# Reading mutations in a minibinder for human Scribble

The starting design is a 71-residue minibinder against human Protein scribble homolog. Its third strand pairs with a target strand, while its first helix rests against a target helix.

Target sequence: GPLGSSAPSVKGVSFDQANNLLIEPARIEEEELTLTILRQTGGLGISIAGGKGSTPYKGDDEGIFISRVSEEGPAARAGVRVGDKLLEVNGVALQGAEHHEAVEALRGAGTAVQMRVWRERM

Starting design: MKMRILPADENHIFLRFDTYEDFLLFVKLADEPVKKYGMKLQEYYDDDLGAFFILTARKDLEIVKEVRRQG

Folding the sequences together gives this model.
């Protein structure tokens, strides 16, 4: 069978926001979003990373983060973005969760997957 | 345990597990080396592949192989 060539990406690239002192503060925002992923068969089109007790995906934040979004997959169509912090899946809270708890929530979520995420812009 | 070692970049490797059981066994057995050697294990789950990955330092390859051998 096909072997997946897509491994999760190595850490993203930082941009020097300090050199943009003229940048309007309104470009730096944070928001909570509720997104619904609809799939028929196959996966959601995401990878997740992080979890309490593992090496953090982002800085010192041990949260669960979206680490990959397949370009033409269900999550992409629903508006999920790489870097989104996953707060809740179908009513199951993931704040403070270990990695395996997030995996179990995703694998149990069925065909309509409602995600609450925290998103930051730079 | 079945675990594949894949390239990630010049300083990192990915460990791929196709079953949850093998992933969890590795994490359990790696607990001591992580504490002893300060290893960093970044855990990933890919929902499309149904597969589990760990990103870790290439320099720790021999420790990783020893953990695999123990399982």
């Amino acid at each position: 069978g096909p072997l997946g060539s897509s491994a999760p990406s190595v850490k993203g690239v930082s941009f020097d926001q300090a050199n943009n002192l003229l940048i309007e503060p309104a470009r730096i925002e944070e928001e909570e979003l509720t997104l619904t992923i609809l799939r028929q068969t196959g996966g959601l089109g995401i990878s997740i990373a992080g979890g309490k007790g593992s090496t953090p995906y982002k800085g010192d934040d041990e949260g669960i983060f979206i680490s990959r979004v397949s370009e033409e997959g269900p999550a992409a169509r629903a508006g999920v973005r790489v870097g989104d912090k996953l707060l809740e899946v179908n009513g199951v809270a993931l704040q403070g969760a270990e990695h395996h708890e997030a995996v179990e929530a995703l694998r149990g979520a069925g065909t309509a997957v409602q995600m609450r995420v925290w998103r930051e812009r730079m | 345990m079945k675990m594949r070692i894949l390239p990630a970049d010049e300083n990192h490797i990915f460990l791929r597990f196709d079953t949850y059981e093998d992933f969890l066994l590795f994490v359990k057995l790696a607990d001591e080396p992580v504490k002893k050697y300060g290893m960093k294990l970044q855990e990933y789950y890919d929902d499309d592949l149904g597969a589990f990955f760990i990103l870790t330092a290439r320099k720790d390859l021999e420790i990783v192989k020893e953990v695999r051998r123990q399982g």

All structures and binding effects here come from computation, not measurement. Each mutant is built on the running best, initially the starting design. Target residues are labelled as such; all others belong to the binder.

## p.Gln42Val, p.Asp46Lys and p.Asp48Asn

Gln42 hydrogen-bonds to the backbone of target Pro56, and both aspartates form salt bridges with target Arg68. How does this mutant fare against the starting design?

Result: It is predicted to fare far worse. No reliable pose emerges. Removing both acids and placing a positive lysine near an arginine probably turns attraction into repulsion.

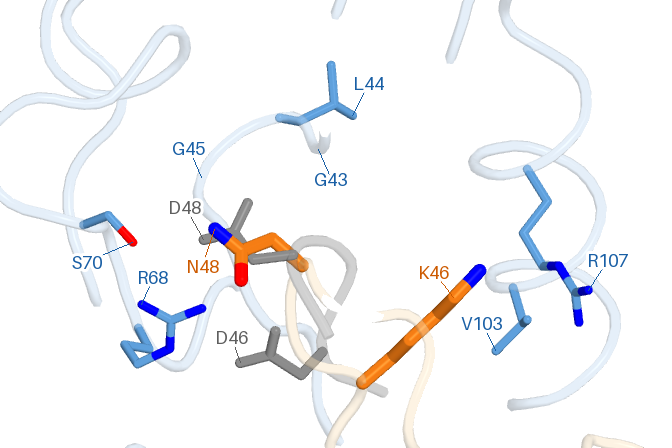
Mutations p.Asp46Lys and p.Asp48Asn, overlaid on the earlier pose near target Arg68 and Ser70, with old side chains gray, new ones orange and target residues blue. Here and below, any dashes link polar atoms that lie close in one sampled model; the text goes by what most predictions agree on, which may be fewer bonds.

## p.Arg16Tyr, p.Phe23Tyr and p.Phe52Tyr

Arg16 has no lasting target contact, Phe23 touches target His99, and Phe52 touches target Val103. Would this mutant lose grip?

Result: No, its predicted grip tightens, and it becomes the running best. Tyr16 makes no steady contact, Tyr23 keeps target His99, and Tyr52 only grazes target Val103 and Arg107. New contacts elsewhere, including Leu24 against target His100, suggest better seating, but no single mutation can be credited.

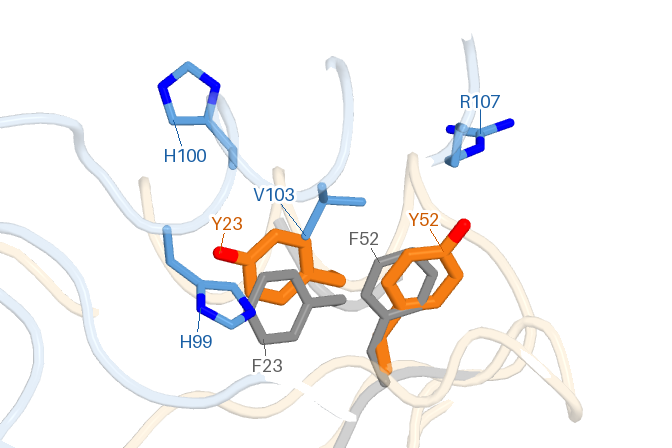
Mutations p.Phe23Tyr and p.Phe52Tyr beside target His99, Val103 and Arg107.

## p.Tyr20Val, p.Tyr44Leu and p.Tyr52Trp

Tyr20 hydrogen-bonds to target His100 and Glu104, Tyr44 lies against target Ala49 and Ser67, and Tyr52 skims the target helix. Do these mutations raise, lower or preserve binding?

Result: They roughly preserve predicted binding, and the running best stands. Val20 loses contact, Leu44 keeps target Ala49, and Trp52 rests on target Val103. Gains such as a hydrogen bond from Tyr45 to target Arg107 may offset the losses.

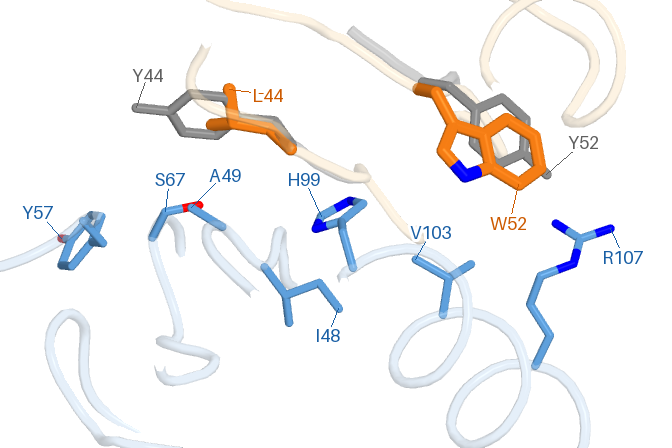
Mutations p.Tyr44Leu and p.Tyr52Trp with target Ala49, Ser67 and Val103.

## p.Tyr23Ser, p.Lys40His and p.Tyr45Asn

Tyr23 touches target His99, Lys40 touches target Thr55, and Tyr45 nestles among target Ile48, Val103, Leu106 and Arg107. Could we order this mutant without worrying about binding?

Result: No, predicted binding drops steeply. His40 keeps its contact, but Ser23 disengages. Asn45 retains the backbone pairing yet packs against only target Val103, so a small polar side chain probably underfills this largely hydrophobic site.

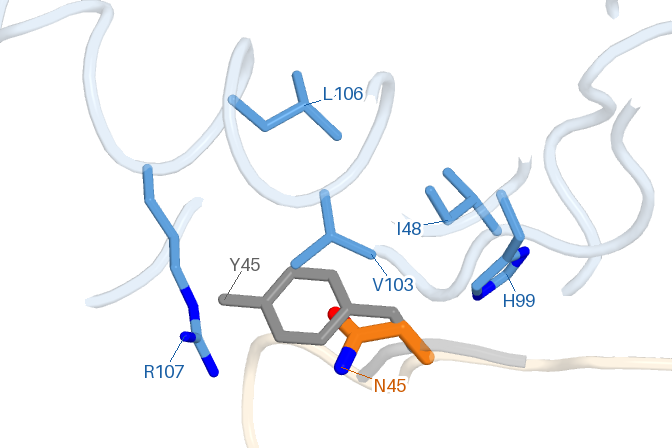
Mutation p.Tyr45Asn among target Ile48, Val103, Leu106 and Arg107.

## p.Gln42Asn, p.Tyr45Phe and p.Asp47Trp

Gln42 reaches target Thr55 and Pro56, Tyr45 sits between the target's strand and helix, and Asp47 forms a salt bridge with target Arg39. Do these mutations cost us anything?

Result: Yes, much of the predicted binding is lost. Without a dependable pose, contacts cannot explain why. Tryptophan may be too bulky here, though the shorter amide or missing hydroxyl could also matter.

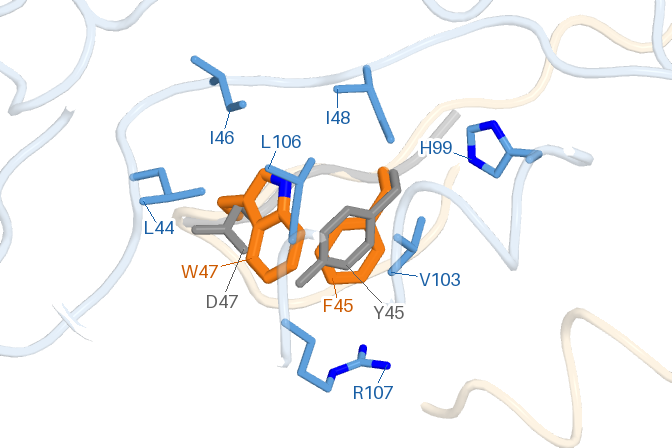
Mutations p.Tyr45Phe and p.Asp47Trp with target Leu44, Ile46, Ile48 and Val103.

## p.Leu41Ile and p.Asp46Met

The Leu41 backbone hydrogen-bonds to target Ser54 and Thr55, while Asp46 engages target Ser47 and Arg68. How does this mutant bind compared with the running best?

Result: It is predicted to bind far more weakly, and its placement is uncertain. Methionine cannot form a salt bridge, a plausible cause, although isoleucine's branching could also disturb the binder's loop.

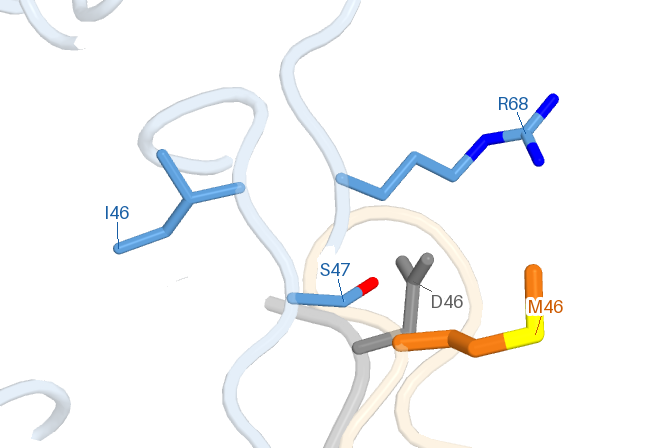
Mutation p.Asp46Met near target Ile46, Ser47 and Arg68.

## p.Asp46Tyr and p.Asp48Ile

Both aspartates pair with target Arg68, and they hydrogen-bond to target Ser47 and Ser70, respectively. How does the mutant fare?

Result: It fares far worse in the prediction. Tyr46 leans on target Ser47 and Ile48 on target Gly45, but the aspartates' polar bonds are gone. Packing alone seems a poor substitute beside a positive charge.

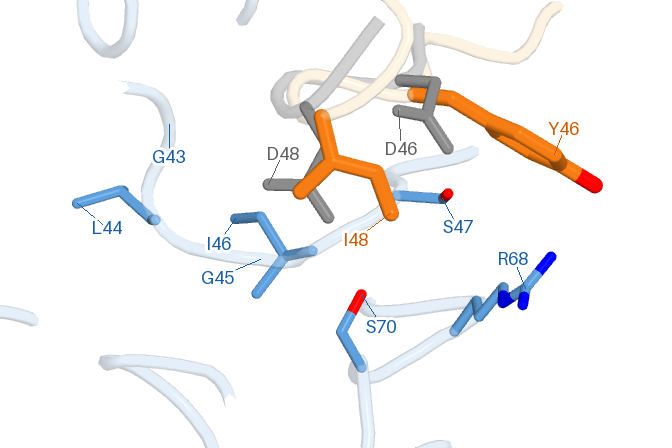
Mutations p.Asp46Tyr and p.Asp48Ile with target Gly45, Ser47, Arg68 and Ser70.

## p.Glu43Met and p.Tyr45Glu

Glu43 lies against target Ser54 and His99, and Tyr45 covers target Ile48, Val103 and Leu106. If this mutant were made, would its grip loosen?

Result: Yes, it is expected to loosen greatly. Met43 keeps most of the old contacts, whereas Glu45 keeps the strand pairing but packs against only target Val103. Trading a ring for a charge in hydrophobic surroundings is the likelier problem.

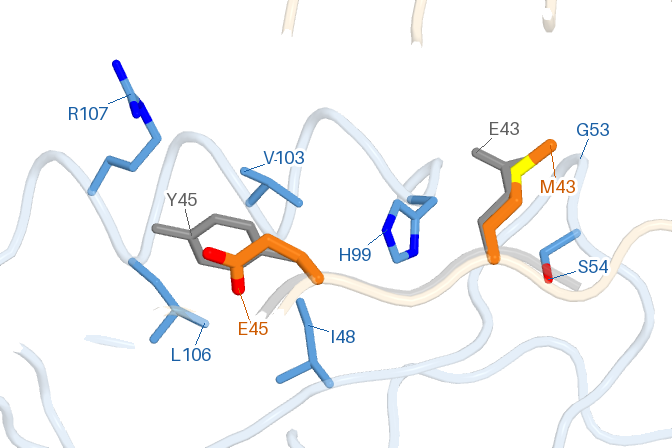
Mutations p.Glu43Met and p.Tyr45Glu with target Ile48, Ser54, His99 and Val103.

## p.Tyr44Ile, p.Asp46Tyr and p.Asp48Gln

Tyr44 covers target Ala49 and Ser67, and the aspartates share target Arg68. Does binding rise, fall or hold?

Result: Predicted binding falls sharply. Ile44 makes only glancing contacts, Tyr46 meets target Ile46 and Ser47, and Gln48 still hydrogen-bonds to target Ser70. That bond apparently cannot make up for the missing salt bridges and looser packing.

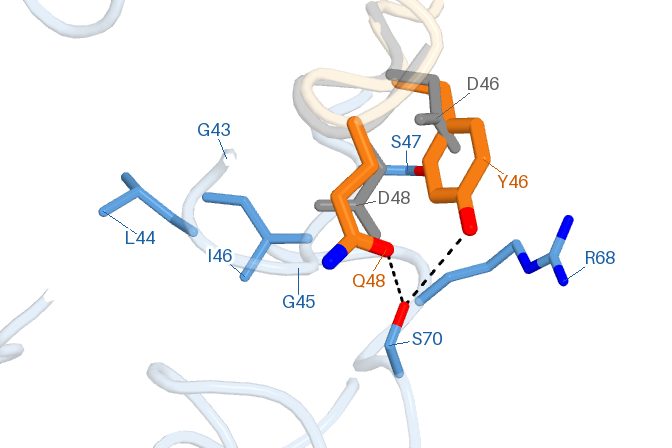
Mutations p.Asp46Tyr and p.Asp48Gln near target Ser47, Arg68 and Ser70.

## p.Tyr20Arg and p.Tyr52Glu

Tyr20 lies along the target helix, and Tyr52 brushes target Val103 and Arg107. Could we order this mutant and count on keeping binding?

Result: No, computed binding drops a long way. Glu52 gains a salt bridge with target Arg107, but Arg20 finds no steady partner, and Tyr23 and Leu24 lose their contacts. An ion pair probably cannot repay the loss of packing between the helices.

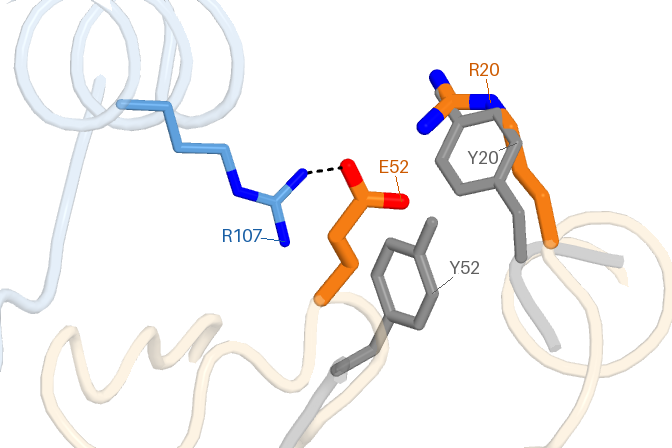
Mutations p.Tyr20Arg and p.Tyr52Glu with target Arg107, the old binder overlaid on the new pose.

## p.Gln42Met, p.Glu43Gly and p.Tyr45Trp

Gln42 bonds to target Pro56, Glu43 touches target Ser54 and His99, and Tyr45 reaches target Ile48 and Leu106. Is there a cost in binding?

Result: Yes, the predicted cost is large. Met42 packs without the hydrogen bond, Gly43 keeps only backbone bonds, and Trp45 misses target Leu106. Flexible glycine may weaken the strand, or tryptophan may shift the fit, as Tyr20 also loses its hydrogen bonds.

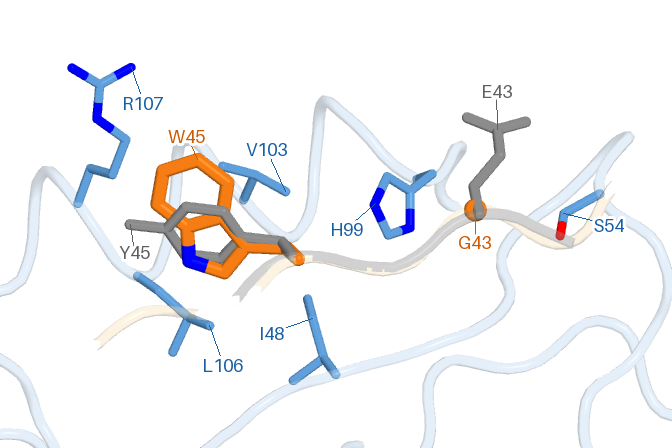
Mutations p.Glu43Gly and p.Tyr45Trp with target Ile48, Ser54, His99 and Leu106.

## p.Glu43Asp and p.Asp48Pro

Glu43 pairs its backbone with target Gly50, while Asp48 bonds to target Gly45, Arg68 and Ser70. How does this mutant compare with the running best?

Result: It is predicted to bind more weakly. Asp43 keeps the pairing and adds a hydrogen bond to target Ser54, but Pro48 merely rests on target Gly45. Proline's lack of charge and hydrogen-bond donors probably contributes.

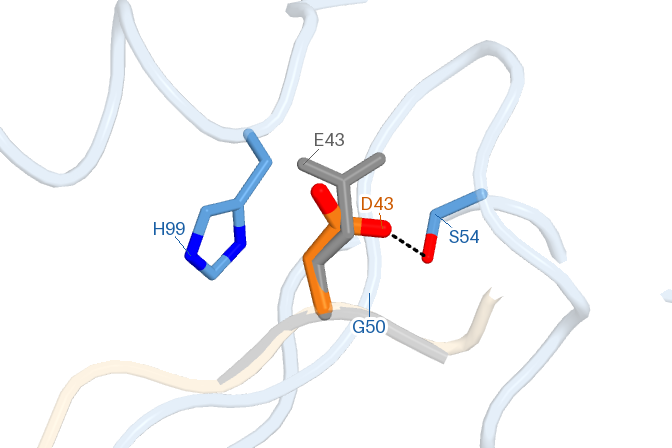
Mutation p.Glu43Asp beside target Gly50, Ser54 and His99.

## p.Asp46Met, p.Asp47Leu and p.Asp48Asn

Asp46 and Asp48 pair with target Arg68, and Asp47 with target Arg39. How does this mutant fare?

Result: It is predicted to fare far worse, with no trustworthy pose. Neutralizing the whole acidic stretch probably removes an electrostatic anchor, though the individual effects cannot be separated.

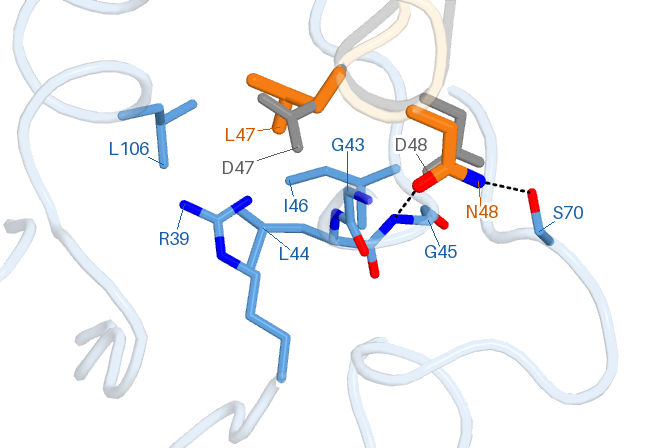
Mutations p.Asp47Leu and p.Asp48Asn with target Arg39, Leu44, Gly45 and Ser70.

## p.Tyr23Phe and p.Asp47Phe

Tyr23 touches target His99. Asp47 bridges to target Arg39, touches target Leu44 and pairs its backbone with target Ile46. Would this mutant lose grip?

Result: No, its modelled grip tightens, and both mutations enter the running best. Phe23 only brushes target His99. Phe47 keeps the backbone pairing and settles among target Leu44, Ile46, Ile48, Val103, Leu106 and Arg107. Filling this hydrophobic pocket probably outweighs the lost salt bridge. Tryptophan and leucine here may have fitted less well, or been undermined by their companion mutations.

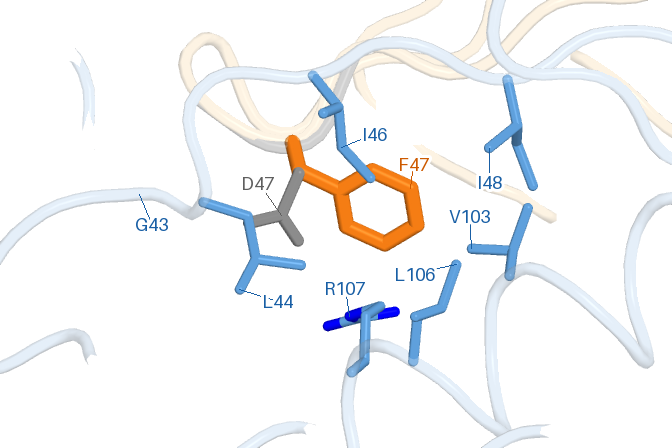
Mutation p.Asp47Phe among target Leu44, Ile46, Ile48 and Leu106.

## p.Phe14Trp and p.Tyr20Met

In the running best, Phe14 has no stable target contact, and Tyr20 touches only target His100. Do these mutations raise, lower or preserve binding?

Result: They raise predicted binding, and both are carried forward. Trp14 likewise makes no stable contact, while Met20 lies against target His100 and Glu104. Flexible methionine may follow the helix surface better, though an indirect effect of Trp14 remains possible.

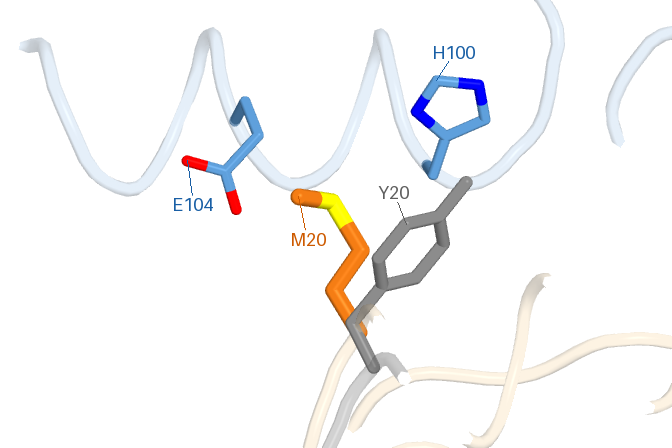
Mutation p.Tyr20Met beside target His100 and Glu104.

## p.Glu43Tyr and p.Tyr52Phe

Glu43 touches target Ser54 and His99, and Tyr52 now rests on target His99, His100 and Val103. Could we order this mutant without losing binding?

Result: Yes, predicted binding holds about steady, and the running best is unchanged. Tyr43 keeps the backbone bonds and adds target Gly53, while Phe52 retains target His99 and Val103. Neither the acid nor the hydroxyl appears essential.

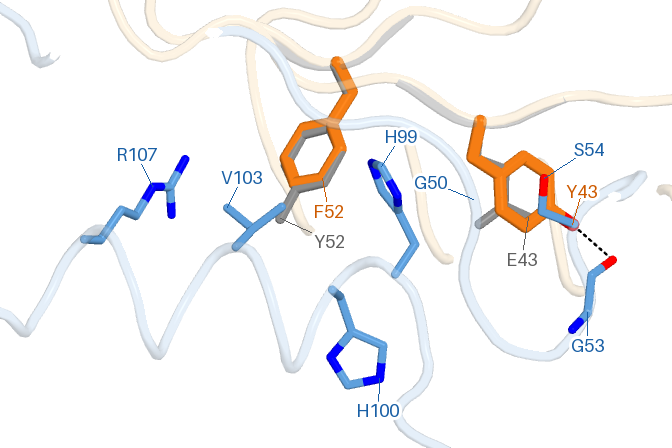
Mutations p.Glu43Tyr and p.Tyr52Phe with target Gly53, Ser54, His99 and Val103.

## p.Gln42Tyr and p.Tyr52Leu

Gln42 bonds to the backbone of target Pro56 and touches target Tyr57, while Tyr52 lies on the target helix. Do these mutations cost anything?

Result: Yes, predicted binding declines. Tyr42 touches target Thr55 without the hydrogen bond, and Leu52 scarcely reaches target His99. Either the lost bond or the thinner packing could be responsible.

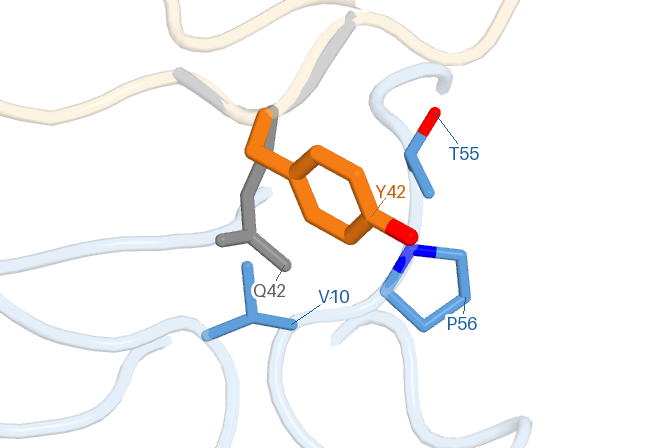
Mutation p.Gln42Tyr near target Val10, Thr55 and Pro56, the old binder overlaid on the new pose.

## p.Glu43Phe and p.Tyr52Phe

Glu43 makes backbone bonds to target Gly50 and Ser54, and Tyr52 contacts target His99, His100 and Val103. How does this mutant bind relative to the running best?

Result: It is predicted to bind about equally and is not carried forward. Phe43 keeps those bonds and touches target Gly53, Ser54 and His99, while Phe52 keeps target His99 and Val103. Preserved pairing and packing probably explain the tolerance.

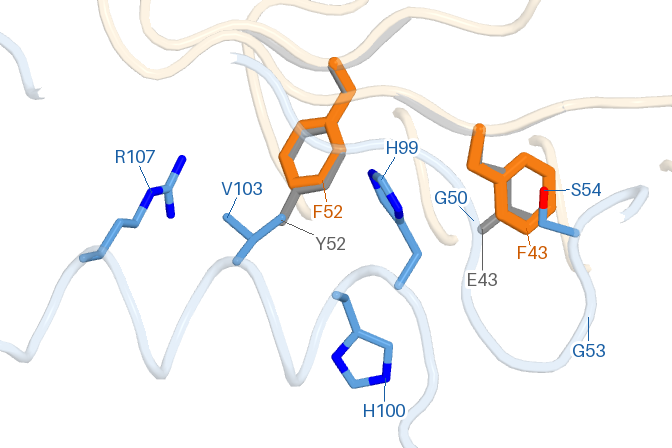
Mutations p.Glu43Phe and p.Tyr52Phe with target Gly50, Ser54, His99 and Val103.

## The overall best and what the target wants

The overall best carries p.Phe14Trp, p.Arg16Tyr, p.Tyr20Met, p.Asp47Phe and p.Phe52Tyr, with position 23 back at phenylalanine. It is predicted to bind far better than the starting design, through a confidently modelled interface.

Final design: MKMRILPADENHIWLYFDTMEDFLLFVKLADEPVKKYGMKLQEYYDFDLGAYFILTARKDLEIVKEVRRQG

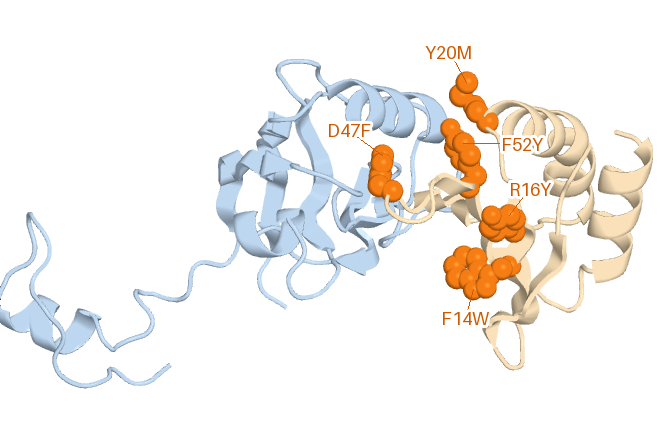
The whole final complex, with the target pale blue, the binder pale orange and side chains that differ from the start as orange spheres.

Because mutations come in groups, preferences at single positions are inferences. The predictions favor a binder whose backbone pairs with target Ile46, Ile48 and Gly50. Along that stretch, Phe47 fills the hydrophobic pocket, Tyr45 lies against the target helix, and Gln42 hydrogen-bonds to a target loop. Asp46 and Asp48 supply negative charge for target Arg68.

Against the target helix, the predictions favor methionine at binder position 20, supported by Phe23, Leu24 and an aromatic ring at 52. Position 43 accepts glutamate or an aromatic ring. The predictions disfavor mutants that remove either acid at 46 or 48, replace Gln42 or Tyr45, or put charges at both 20 and 52.